# Antibody Fv against a WYL domain-containing protein: a review of the binding site and the swaps tried there

The target is a WYL domain-containing protein from Pseudomonadota, and the sequence used may be one domain of it. The binder is an antibody Fv, a heavy-chain and a light-chain variable domain. Structures and outcomes alike are computed from predicted interfaces; nothing here has been measured in a laboratory.

Target sequence: MWSDEQKFEVVIKVTNVVAEYFQRRDLIVGQVIEKELIDGGLIISSKVSHKNEILPVVQYWLPHLRIISPENLQQELEAKMKKYLGI

Starting Fv, heavy chain then light chain: VH: EVQLLESGGGLVQPGGSLRLSCAASGFTINDYTMAWVRQAPGKGLEWVSRIYAGNDYTHYADSVKGRFTISRDNSKNTLYLQMNSLRAEDTAVYYCAGSKQRYDGEFGWVTPLYFDHWGQGTLVTVSS VL: DIQMTQSPSSLSASVGDRVTITCRASQSIRDRLAWYQQKPGKAPKLLIYKASTLHTGVPSRFSGSGSGTEFSLTISGLQPDDFATYYCQQYRYLPFTFGQGTKVEIK

This is the structural model for those sequences.
Amino acid sequence: MWSDEQKFEVVIKVTNVVAEYFQRRDLIVGQVIEKELIDGGLIISSKVSHKNEILPVVQYWLPHLRIISPENLQQELEAKMKKYLGI
Amino acid sequence: EVQLLESGGGLVQPGGSLRLSCAASGFTINDYTMAWVRQAPGKGLEWVSRIYAGNDYTHYADSVKGRFTISRDNSKNTLYLQMNSLRAEDTAVYYCAGSKQRYDGEFGWVTPLYFDHWGQGTLVTVSS
Amino acid sequence: DIQMTQSPSSLSASVGDRVTITCRASQSIRDRLAWYQQKPGKAPKLLIYKASTLHTGVPSRFSGSGSGTEFSLTISGLQPDDFATYYCQQYRYLPFTFGQGTKVEIK
Repeated sequence: MWSDEQKFEVVIKVTNVVAEYFQRRDLIVGQVIEKELIDGGLIISSKVSHKNEILPVVQYWLPHLRIISPENLQQELEAKMKKYLGI
Repeated sequence: EVQLLESGGGLVQPGGSLRLSCAASGFTINDYTMAWVRQAPGKGLEWVSRIYAGNDYTHYADSVKGRFTISRDNSKNTLYLQMNSLRAEDTAVYYCAGSKQRYDGEFGWVTPLYFDHWGQGTLVTVSS
Repeated sequence: DIQMTQSPSSLSASVGDRVTITCRASQSIRDRLAWYQQKPGKAPKLLIYKASTLHTGVPSRFSGSGSGTEFSLTISGLQPDDFATYYCQQYRYLPFTFGQGTKVEIK
């Protein structure tokens, strides 16, 4: 019993453009597809111990992944993108 | 009353083509994620293809990808399966199936991944 | 692809019996499992989804259980109308795959 049990849930919206990749295999640690949207997008969840377990995957798949909750992770990602773009 | 009625099956030689139709009544086909599921004689069920409610996004089983095309015509309330380059292993009863969309208060309209409506099937035989 | 293996392939039982059909997935599908009933010459009919939730209109003598890789469908008090082949379907991963079926015969 060596695991850190302080985990939080991240909920992510996936657009239909890339949804099939997430439906063929897990691309996020502990990936659970909670809902399939009528447009073909997904609502997925993951329980992680640290944001670094999730943010690299979300960034890799931009703009097709959006963090729905916690809002502060999405705000952090958006701030990084605005800084990169100079806005 | 909700009904799905398949047609267009028949005997065809290997390499041939067929187009299956599935006429829907009692509901608007565009409100459903629609699918084709087939059953070879004496065998179990095999998912073939799916088209999402409200748009033209599609998925295919690897065994049919590149040969089969799912589509729908909302003005005729009809689902189609265009089958090209047919092979003996495509011989089956083809069922039209659907998943009724439902509203999720947090995420809006969602679609189940299981099939709650089914037609009666149409037989496709691929034989020389 | 996730392989779904049902057992038994067939069974015979009497009206009133309790029967249990099992379905094993080749890897975890969590609770993303549906059960269908198919009578001879008819289309499949949805019985259960999310492993244990009865679809609307399905008699309460049907029940489902399991998660992960092992699932079961139980018919408590078998009726003549329950003569059919039963299929499980996983819907966690594409392609969505079905078990090979279990035929239930009424003695």

Antibody residues are numbered sequentially along each chain, not by an antibody numbering scheme.

## The site

The Fv sits over a target strand running from Val32 to Leu37, the loop and strand just after it (Ile38 to Ile43), and a nearby helix and loop that include Glu20, Gln23, Arg24, Arg25 and Asp26. The surface is strongly charged, with Glu36 and Lys35 side by side on the strand, and Ile38 offers a greasy patch next to them.

In the starting model, the heavy chain covers the strand. Arg50 forms a salt bridge with target Glu36, Tyr52 hydrogen-bonds to the same glutamate, and Asp104 pairs with target Lys35. Trp109 and Thr111 add backbone-to-backbone hydrogen bonds to target Ile38 and Glu36. The light chain covers the helix end and loop: Arg92 pairs with target Asp26, Tyr93 packs beside it, and Leu94 makes a backbone hydrogen bond with target Gln23.

Each variant below is compared with the parent, meaning the best design so far.

## Heavy-chain Trp109 to Tyr, light-chain Tyr93 to Arg

This variant swaps heavy-chain Trp109 to Tyr in CDR-H3 and light-chain Tyr93 to Arg in CDR-L3. The predicted effect is negative, and the parent stays. Tyr109 keeps both the packing on target Ile38 and the backbone hydrogen bond there. At position 93, tyrosine packs on target Arg25 and Asp26 and hydrogen-bonds to Asp26; arginine forms a salt bridge with Asp26 but packs on Gln23 instead. The new arginine also brings positive charge to a region already holding target Arg24 and Arg25, which may offset its gain, though the paired swaps cannot be separated.

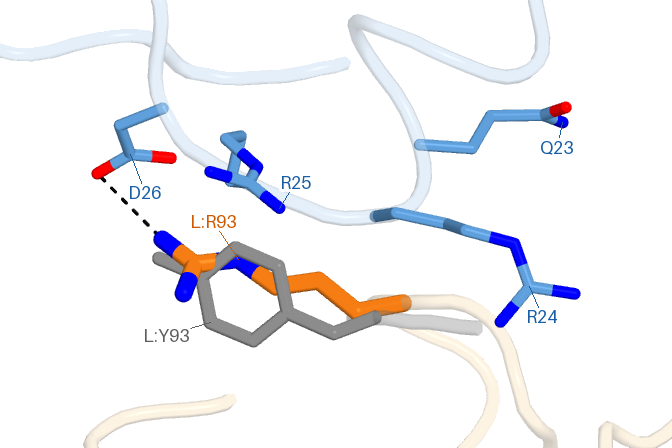
Light-chain Tyr93 to Arg near target Gln23, Arg24, Arg25 and Asp26, with the old side chain gray, the new one orange and the target residues blue. Only one of the repeated predictions is pictured each time, with dashes for its possible hydrogen bonds; a bond that most other predictions lack is treated as absent in the text.

## Heavy-chain Tyr52 to Leu

Here heavy-chain Tyr52, in CDR-H2, becomes Leu. The swap is computed to be unfavorable, so the parent is unchanged. Tyr52 hydrogen-bonds to target Glu36 and packs against Glu36 and Gly40, whereas the model does not place Leu52 with any confidence. Leucine's side chain cannot hydrogen-bond, so losing a polar partner for Glu36 is a plausible reason.

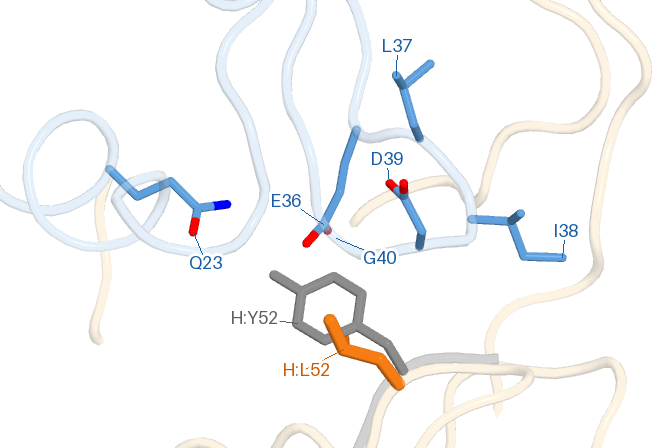
Heavy-chain Tyr52 to Leu near target Glu36, Ile38, Asp39 and Gly40.

## Heavy-chain Asp104 to Asn, light-chain Arg32 to Pro and Leu94 to Val

This variant combines heavy-chain Asp104 to Asn with light-chain Arg32 to Pro and Leu94 to Val. Its predicted effect is strongly negative, and the parent carries on. In the parent, Asp104 forms a salt bridge with target Lys35, the Arg32 side chain hydrogen-bonds to the backbone of target Ile33, and Leu94 packs on target Gln23 while holding its backbone. None of the replacements is placed reliably. Asparagine has no charge to offer Lys35, and proline has no polar side chain to replace arginine's; either loss could contribute, and the variant does not say which matters most.

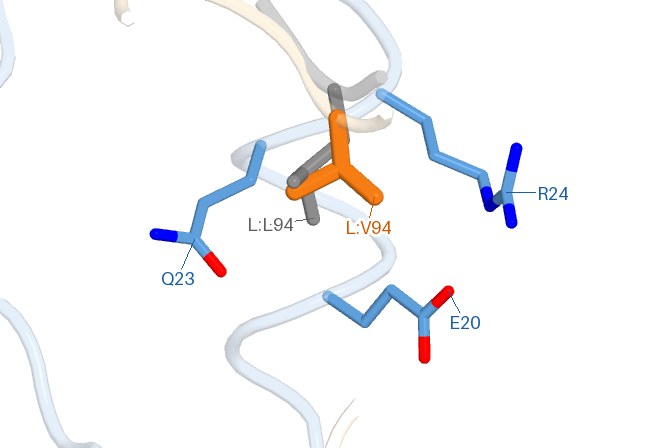
Light-chain Leu94 to Val near target Glu20, Gln23 and Arg24.

## Heavy-chain Asp104 to Trp and Leu113 to Tyr

Both swaps fall in CDR-H3: heavy-chain Asp104 to Trp and Leu113 to Tyr. Together they are computed to be highly unfavorable, and the parent is kept. Asp104 is the salt-bridge partner of target Lys35, and Leu113 packs on target Glu36; neither new aromatic residue has a dependable position in the model. Tryptophan is bulky and uncharged, so it cannot replace the aspartate's attraction to Lys35, but the share due to Tyr113 remains unknown.

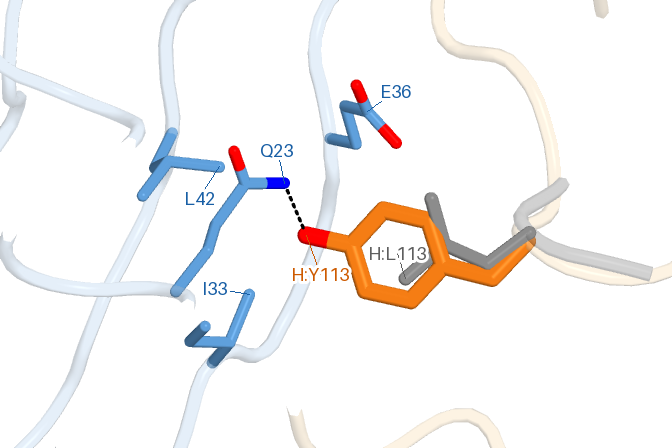
Heavy-chain Leu113 to Tyr near target Gln23, Ile33, Glu36 and Leu42.

## Heavy-chain Gln101 to Arg

The single swap is heavy-chain Gln101 to Arg, in CDR-H3. The predicted effect is neutral, which is not enough to replace the parent. Gln101 packs on target Ile38, and Arg101 keeps only a marginal touch on it. A likely reading is that this contact carries little weight, since weakening it costs almost nothing.

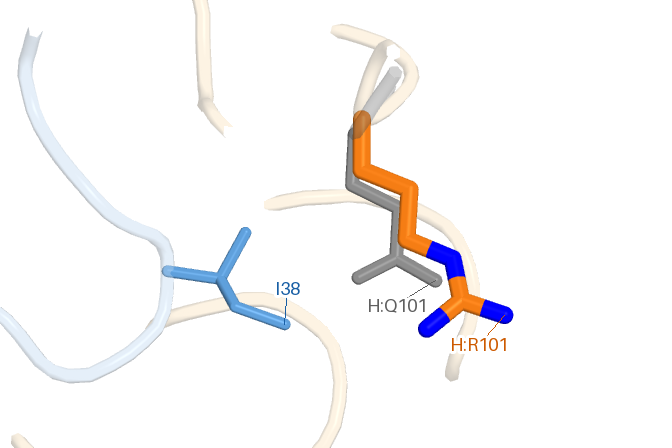
Heavy-chain Gln101 to Arg beside target Ile38.

## Heavy-chain Asn55 to Thr and Val110 to Gly

This variant changes heavy-chain Asn55 to Thr in CDR-H2 and Val110 to Gly in CDR-H3. The pair is computed to be strongly unfavorable, leaving the parent in place. Asn55 packs on target Asp39 and Val110 on target Lys35, and both contacts lose their reliable placement. Glycine has no side chain with which to cover Lys35, which may be part of the problem, although Thr55 cannot be cleared.

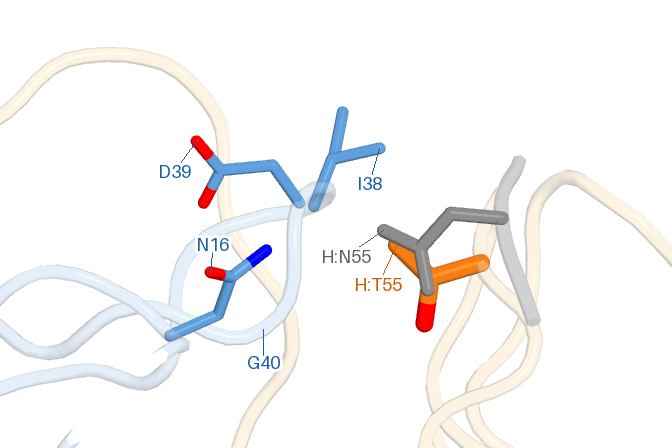
Heavy-chain Asn55 to Thr near target Asn16, Ile38, Asp39 and Gly40.

## Heavy-chain Tyr57 to His

Heavy-chain Tyr57, in CDR-H2, is swapped to His. The predicted effect is positive, and this variant becomes the parent. Tyr57 only packs on target Asn16; His57 still packs there, and its side chain also hydrogen-bonds to the Asn16 backbone. The added polar contact is a reasonable explanation for the gain.

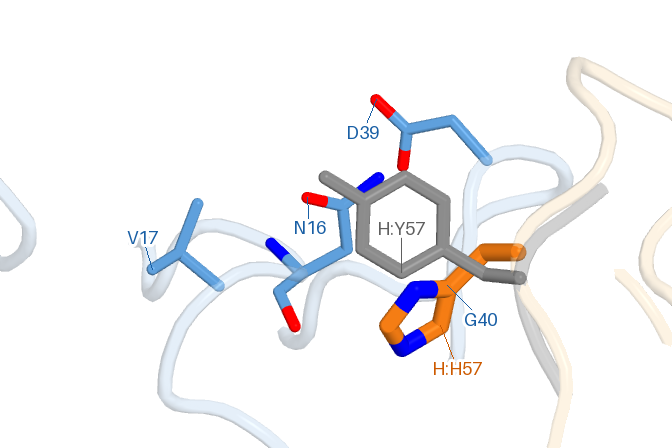
Heavy-chain Tyr57 to His near target Asn16, Val17, Asp39 and Gly40.

## Heavy-chain Arg50 to Lys

In this variant heavy-chain Arg50, in CDR-H2, becomes Lys. The swap is computed to be unfavorable, and the His57 parent remains. Lys50 keeps the salt bridge with target Glu36, and heavy-chain Asp104 even gains packing on target Lys35, so the contact pattern does not explain the loss. Lysine carries the same charge as arginine but has fewer groups for hydrogen bonding, which may make it a weaker partner for the glutamate.

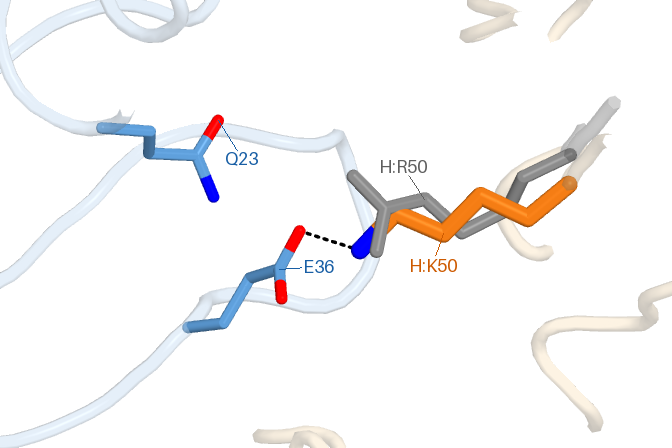
Heavy-chain Arg50 to Lys near target Gln23 and Glu36.

## Heavy-chain Tyr52 to Leu and Leu113 to Arg

This variant brings heavy-chain Tyr52 to Leu together with Leu113 to Arg. The predicted effect is strongly positive, and the variant becomes the parent. Tyr52 had hydrogen-bonded to target Glu36 and packed broadly around it; Leu52 packs only on target Ile38. Arg113, where leucine had merely packed on Glu36, now forms a salt bridge with it and hydrogen-bonds to target Gln23.

There are costs: His57 loses its hydrogen bond to the Asn16 backbone while gaining packing on target Gly40, and Thr111 no longer packs on Ile38. The new positive charge facing Glu36 probably helps. Leu52 alone was unfavorable in an earlier parent, but this pairing does not isolate either swap.

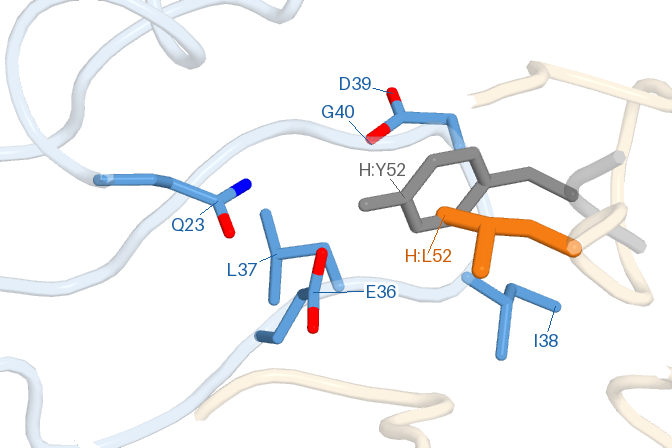
Heavy-chain Tyr52 to Leu near target Glu36, Ile38, Asp39 and Gly40.

## Heavy-chain Gln101 to Arg, light-chain Arg92 to Asp and Leu94 to Ile

The swaps are heavy-chain Gln101 to Arg, light-chain Arg92 to Asp and light-chain Leu94 to Ile. They are computed to be favorable together, and the parent now carries all of them. Arg101 packs on target Ile38 as glutamine did, and Ile94 retains both the packing and the backbone hydrogen bond at target Gln23.

The larger change is at position 92. Arg92 had paired with target Asp26 and hydrogen-bonded to the Gln31 backbone, while Asp92 is left with only faint contact near Gln23 and Ile33. Light-chain Arg30 takes over both lost interactions, giving up its packing on target Val32. On the heavy chain, Asn55 gains packing on Ile38 as Gly54 loses a backbone hydrogen bond there. Arg30's takeover may explain why losing Arg92 is tolerated, but the source of the net gain is not isolated.

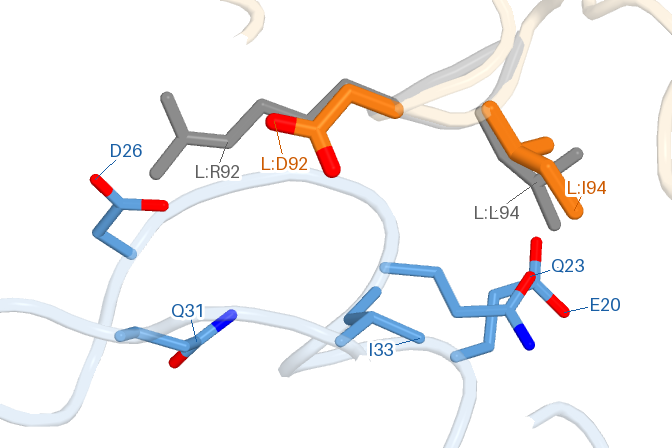
Light-chain Leu94 to Ile and Arg92 to Asp near target Glu20, Gln23, Asp26, Gln31 and Ile33.

## Heavy-chain Leu52 to Val and Arg101 to Val, light-chain Ile94 to Glu

This variant swaps heavy-chain Leu52 and Arg101 to Val, and light-chain Ile94 to Glu. The predicted effect is strongly negative; the parent holds. All the replacements keep their predecessors' listed contacts, with Val52 and Val101 on target Ile38 and Glu94 at target Gln23. Elsewhere, heavy-chain Val110 and Arg113 lose packing on target Glu36, and Asn55 trades packing on Ile38 for a hydrogen bond to its backbone. Reduced packing around Glu36 may contribute, but the contacts do not fully account for so large a drop.

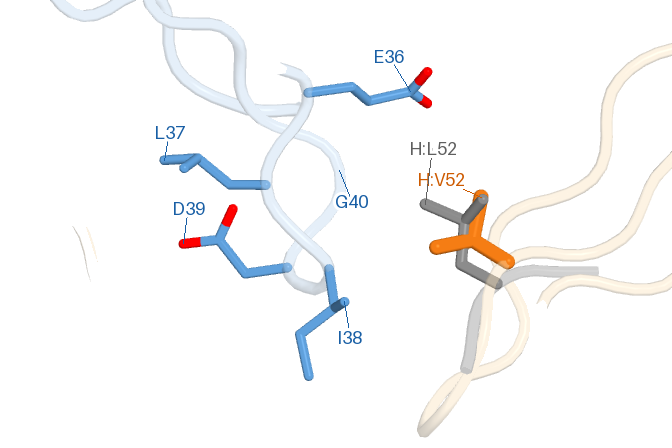
Heavy-chain Leu52 to Val near target Glu36, Ile38, Asp39 and Gly40.

## Heavy-chain Arg113 to Thr, light-chain Tyr93 to Asn and Ile94 to Leu

Heavy-chain Arg113 becomes Thr, while light-chain Tyr93 becomes Asn and Ile94 becomes Leu. The combination is computed to be highly unfavorable, and the parent is retained. Arg113 forms a salt bridge with target Glu36, Tyr93 packs on target Arg25 and Asp26, and Ile94 rests on target Gln23; the model loses a dependable position for every replacement. Threonine cannot supply arginine's charge and asparagine lacks tyrosine's aromatic ring, so both are candidate causes.

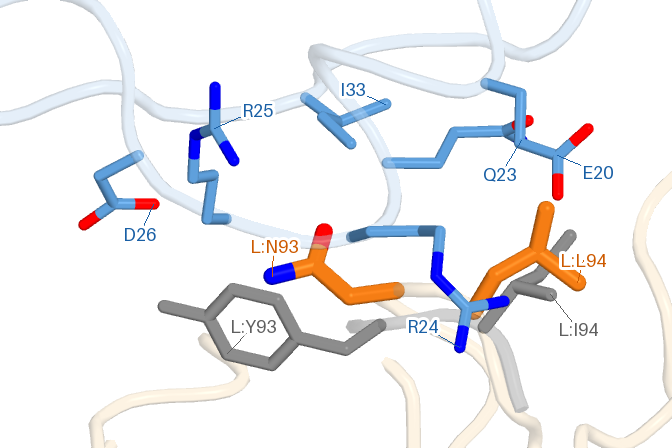
Light-chain Tyr93 to Asn and Ile94 to Leu near target Gln23, Arg24, Arg25 and Asp26.

## Heavy-chain Arg113 to Leu

Only heavy-chain Arg113 changes here, to Leu. The predicted effect is strongly negative, and Arg113 stays in the parent. The arginine packs on target Glu36 and forms a salt bridge with it, while Leu113 has no trustworthy placement. Because the swap stands alone, the loss belongs to this position, most simply through the missing positive charge opposite Glu36.

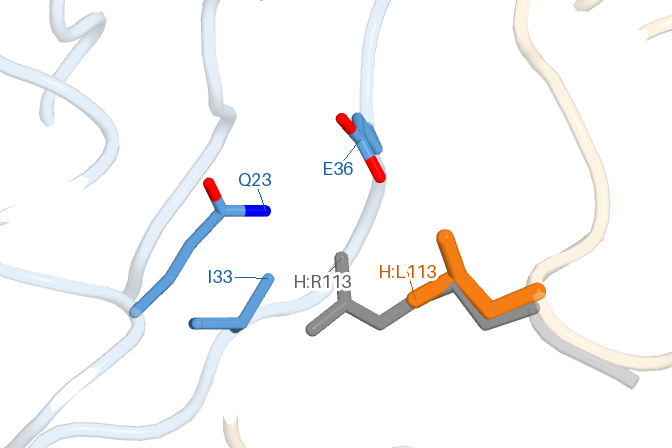
Heavy-chain Arg113 to Leu near target Gln23, Ile33 and Glu36.

## Heavy-chain Arg50 to Lys and Phe107 to Leu

This variant joins heavy-chain Arg50 to Lys with Phe107 to Leu in CDR-H3. It is computed to be strongly unfavorable, so the parent does not change. Arg50 pairs with target Glu36 and Phe107 packs on target Ile43; neither replacement is confidently positioned. Lys50 was already unfavorable alone in an earlier parent, and leucine's lack of an aromatic ring may add to the loss.

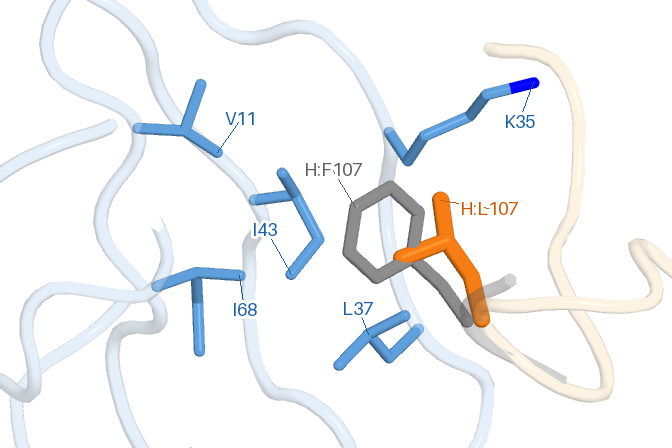
Heavy-chain Phe107 to Leu near target Val11, Lys35, Leu37, Ile43 and Ile68.

## Heavy-chain Val110 to Phe and Thr111 to Tyr, light-chain Arg32 to Val

The swaps are heavy-chain Val110 to Phe, heavy-chain Thr111 to Tyr and light-chain Arg32 to Val. Their joint predicted effect is strongly negative, and the parent survives. Val110 packs on target Lys35 and Glu36, Thr111 shares a backbone hydrogen bond with Glu36, and Arg32 forms a salt bridge with target Glu34 as well as hydrogen-bonding to the Ile33 backbone. All these contacts lose reliable support. The larger heavy-chain residues may crowd the strand, and valine cannot replace arginine's charge; the variant does not rank these causes.

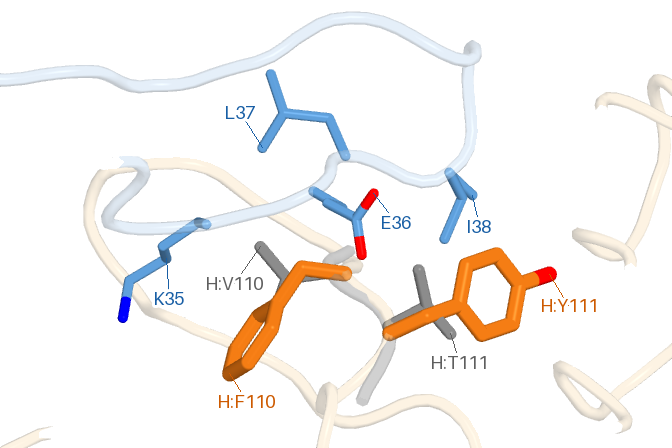
Heavy-chain Val110 to Phe and Thr111 to Tyr near target Lys35, Glu36, Leu37 and Ile38.

## Heavy-chain Arg50 to His and Leu52 to Ile

Both swaps sit in CDR-H2: heavy-chain Arg50 to His and Leu52 to Ile. The pair is computed to be highly unfavorable, and the parent is not replaced. His50 has no stable contact with the target, so the Arg50 salt bridge with Glu36 disappears, while Ile52 still packs on Ile38. His59 gains a hydrogen bond to target Glu20, but Asn55 loses packing on Ile38, and Val110 and Arg113 lose packing on Glu36. Histidine is shorter than arginine and less reliably charged, a likely contributor.

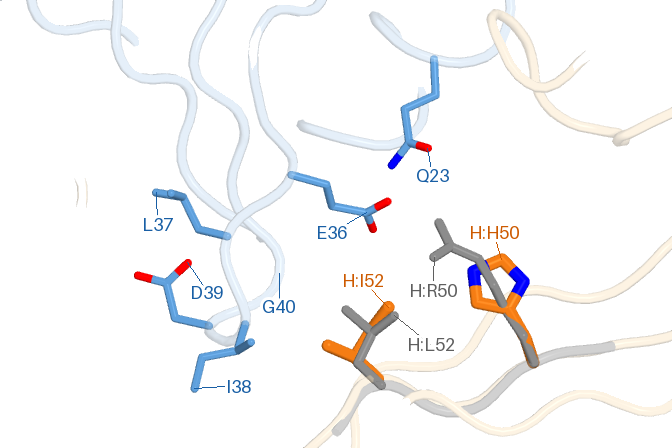
Heavy-chain Leu52 to Ile and Arg50 to His near target Gln23, Glu36, Ile38, Asp39 and Gly40.

## The best design

The best design is the parent that emerged from the Gln101, Arg92 and Leu94 swaps. Relative to the start, it carries heavy-chain Leu52, His57, Arg101 and Arg113, and light-chain Asp92 and Ile94. Its predicted improvement over the start is large.

Final Fv, heavy chain then light chain: VH: EVQLLESGGGLVQPGGSLRLSCAASGFTINDYTMAWVRQAPGKGLEWVSRILAGNDHTHYADSVKGRFTISRDNSKNTLYLQMNSLRAEDTAVYYCAGSKRRYDGEFGWVTPRYFDHWGQGTLVTVSS VL: DIQMTQSPSSLSASVGDRVTITCRASQSIRDRLAWYQQKPGKAPKLLIYKASTLHTGVPSRFSGSGSGTEFSLTISGLQPDDFATYYCQQYDYIPFTFGQGTKVEIK

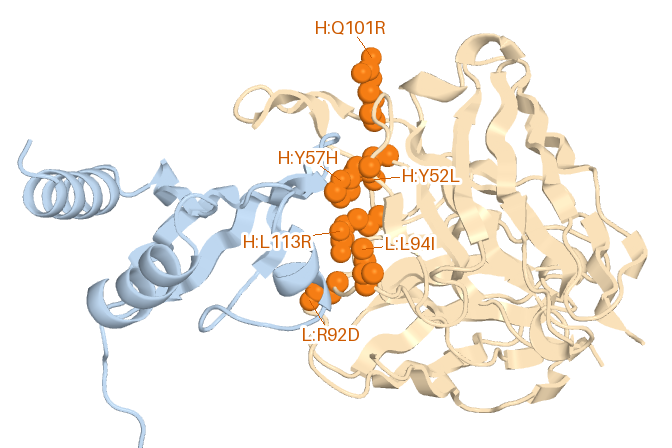
The whole final complex, with the target pale blue, the binder pale orange and the side chains that differ from the start shown as orange spheres.

## What this target wants from a binder

The predictions favor positive charge facing target Glu36. Heavy-chain Arg50 and Arg113 both serve it. Lysine at 50 is unfavorable even with the salt bridge kept, and returning 113 to leucine is strongly unfavorable. Keep arginine at both.

Next to that charge, heavy-chain position 52 should offer a greasy side chain to target Ile38. Leucine works alongside Arg113; valine and isoleucine appear only in losing combinations, so their own cost is uncertain. Position 101 tolerates glutamine or arginine, and histidine at 57 is favored over tyrosine.

Asp104 answers target Lys35, and both variants that remove its negative charge fare badly, though always in company. Phe107, Val110 and Thr111 also look worth preserving, with the same caution.

On the light chain, Arg30 and Arg32 meet target Asp26 and Glu34, and Tyr93 suits the Arg25 and Asp26 corner. Position 94 is best kept as isoleucine beside Gln23, while 92 can be aspartate when Arg30 covers Asp26. These light-chain lessons all come from combined swaps. Above all, avoid removing the charges that pair with this strand, and do not assume that a preserved contact means preserved predicted binding.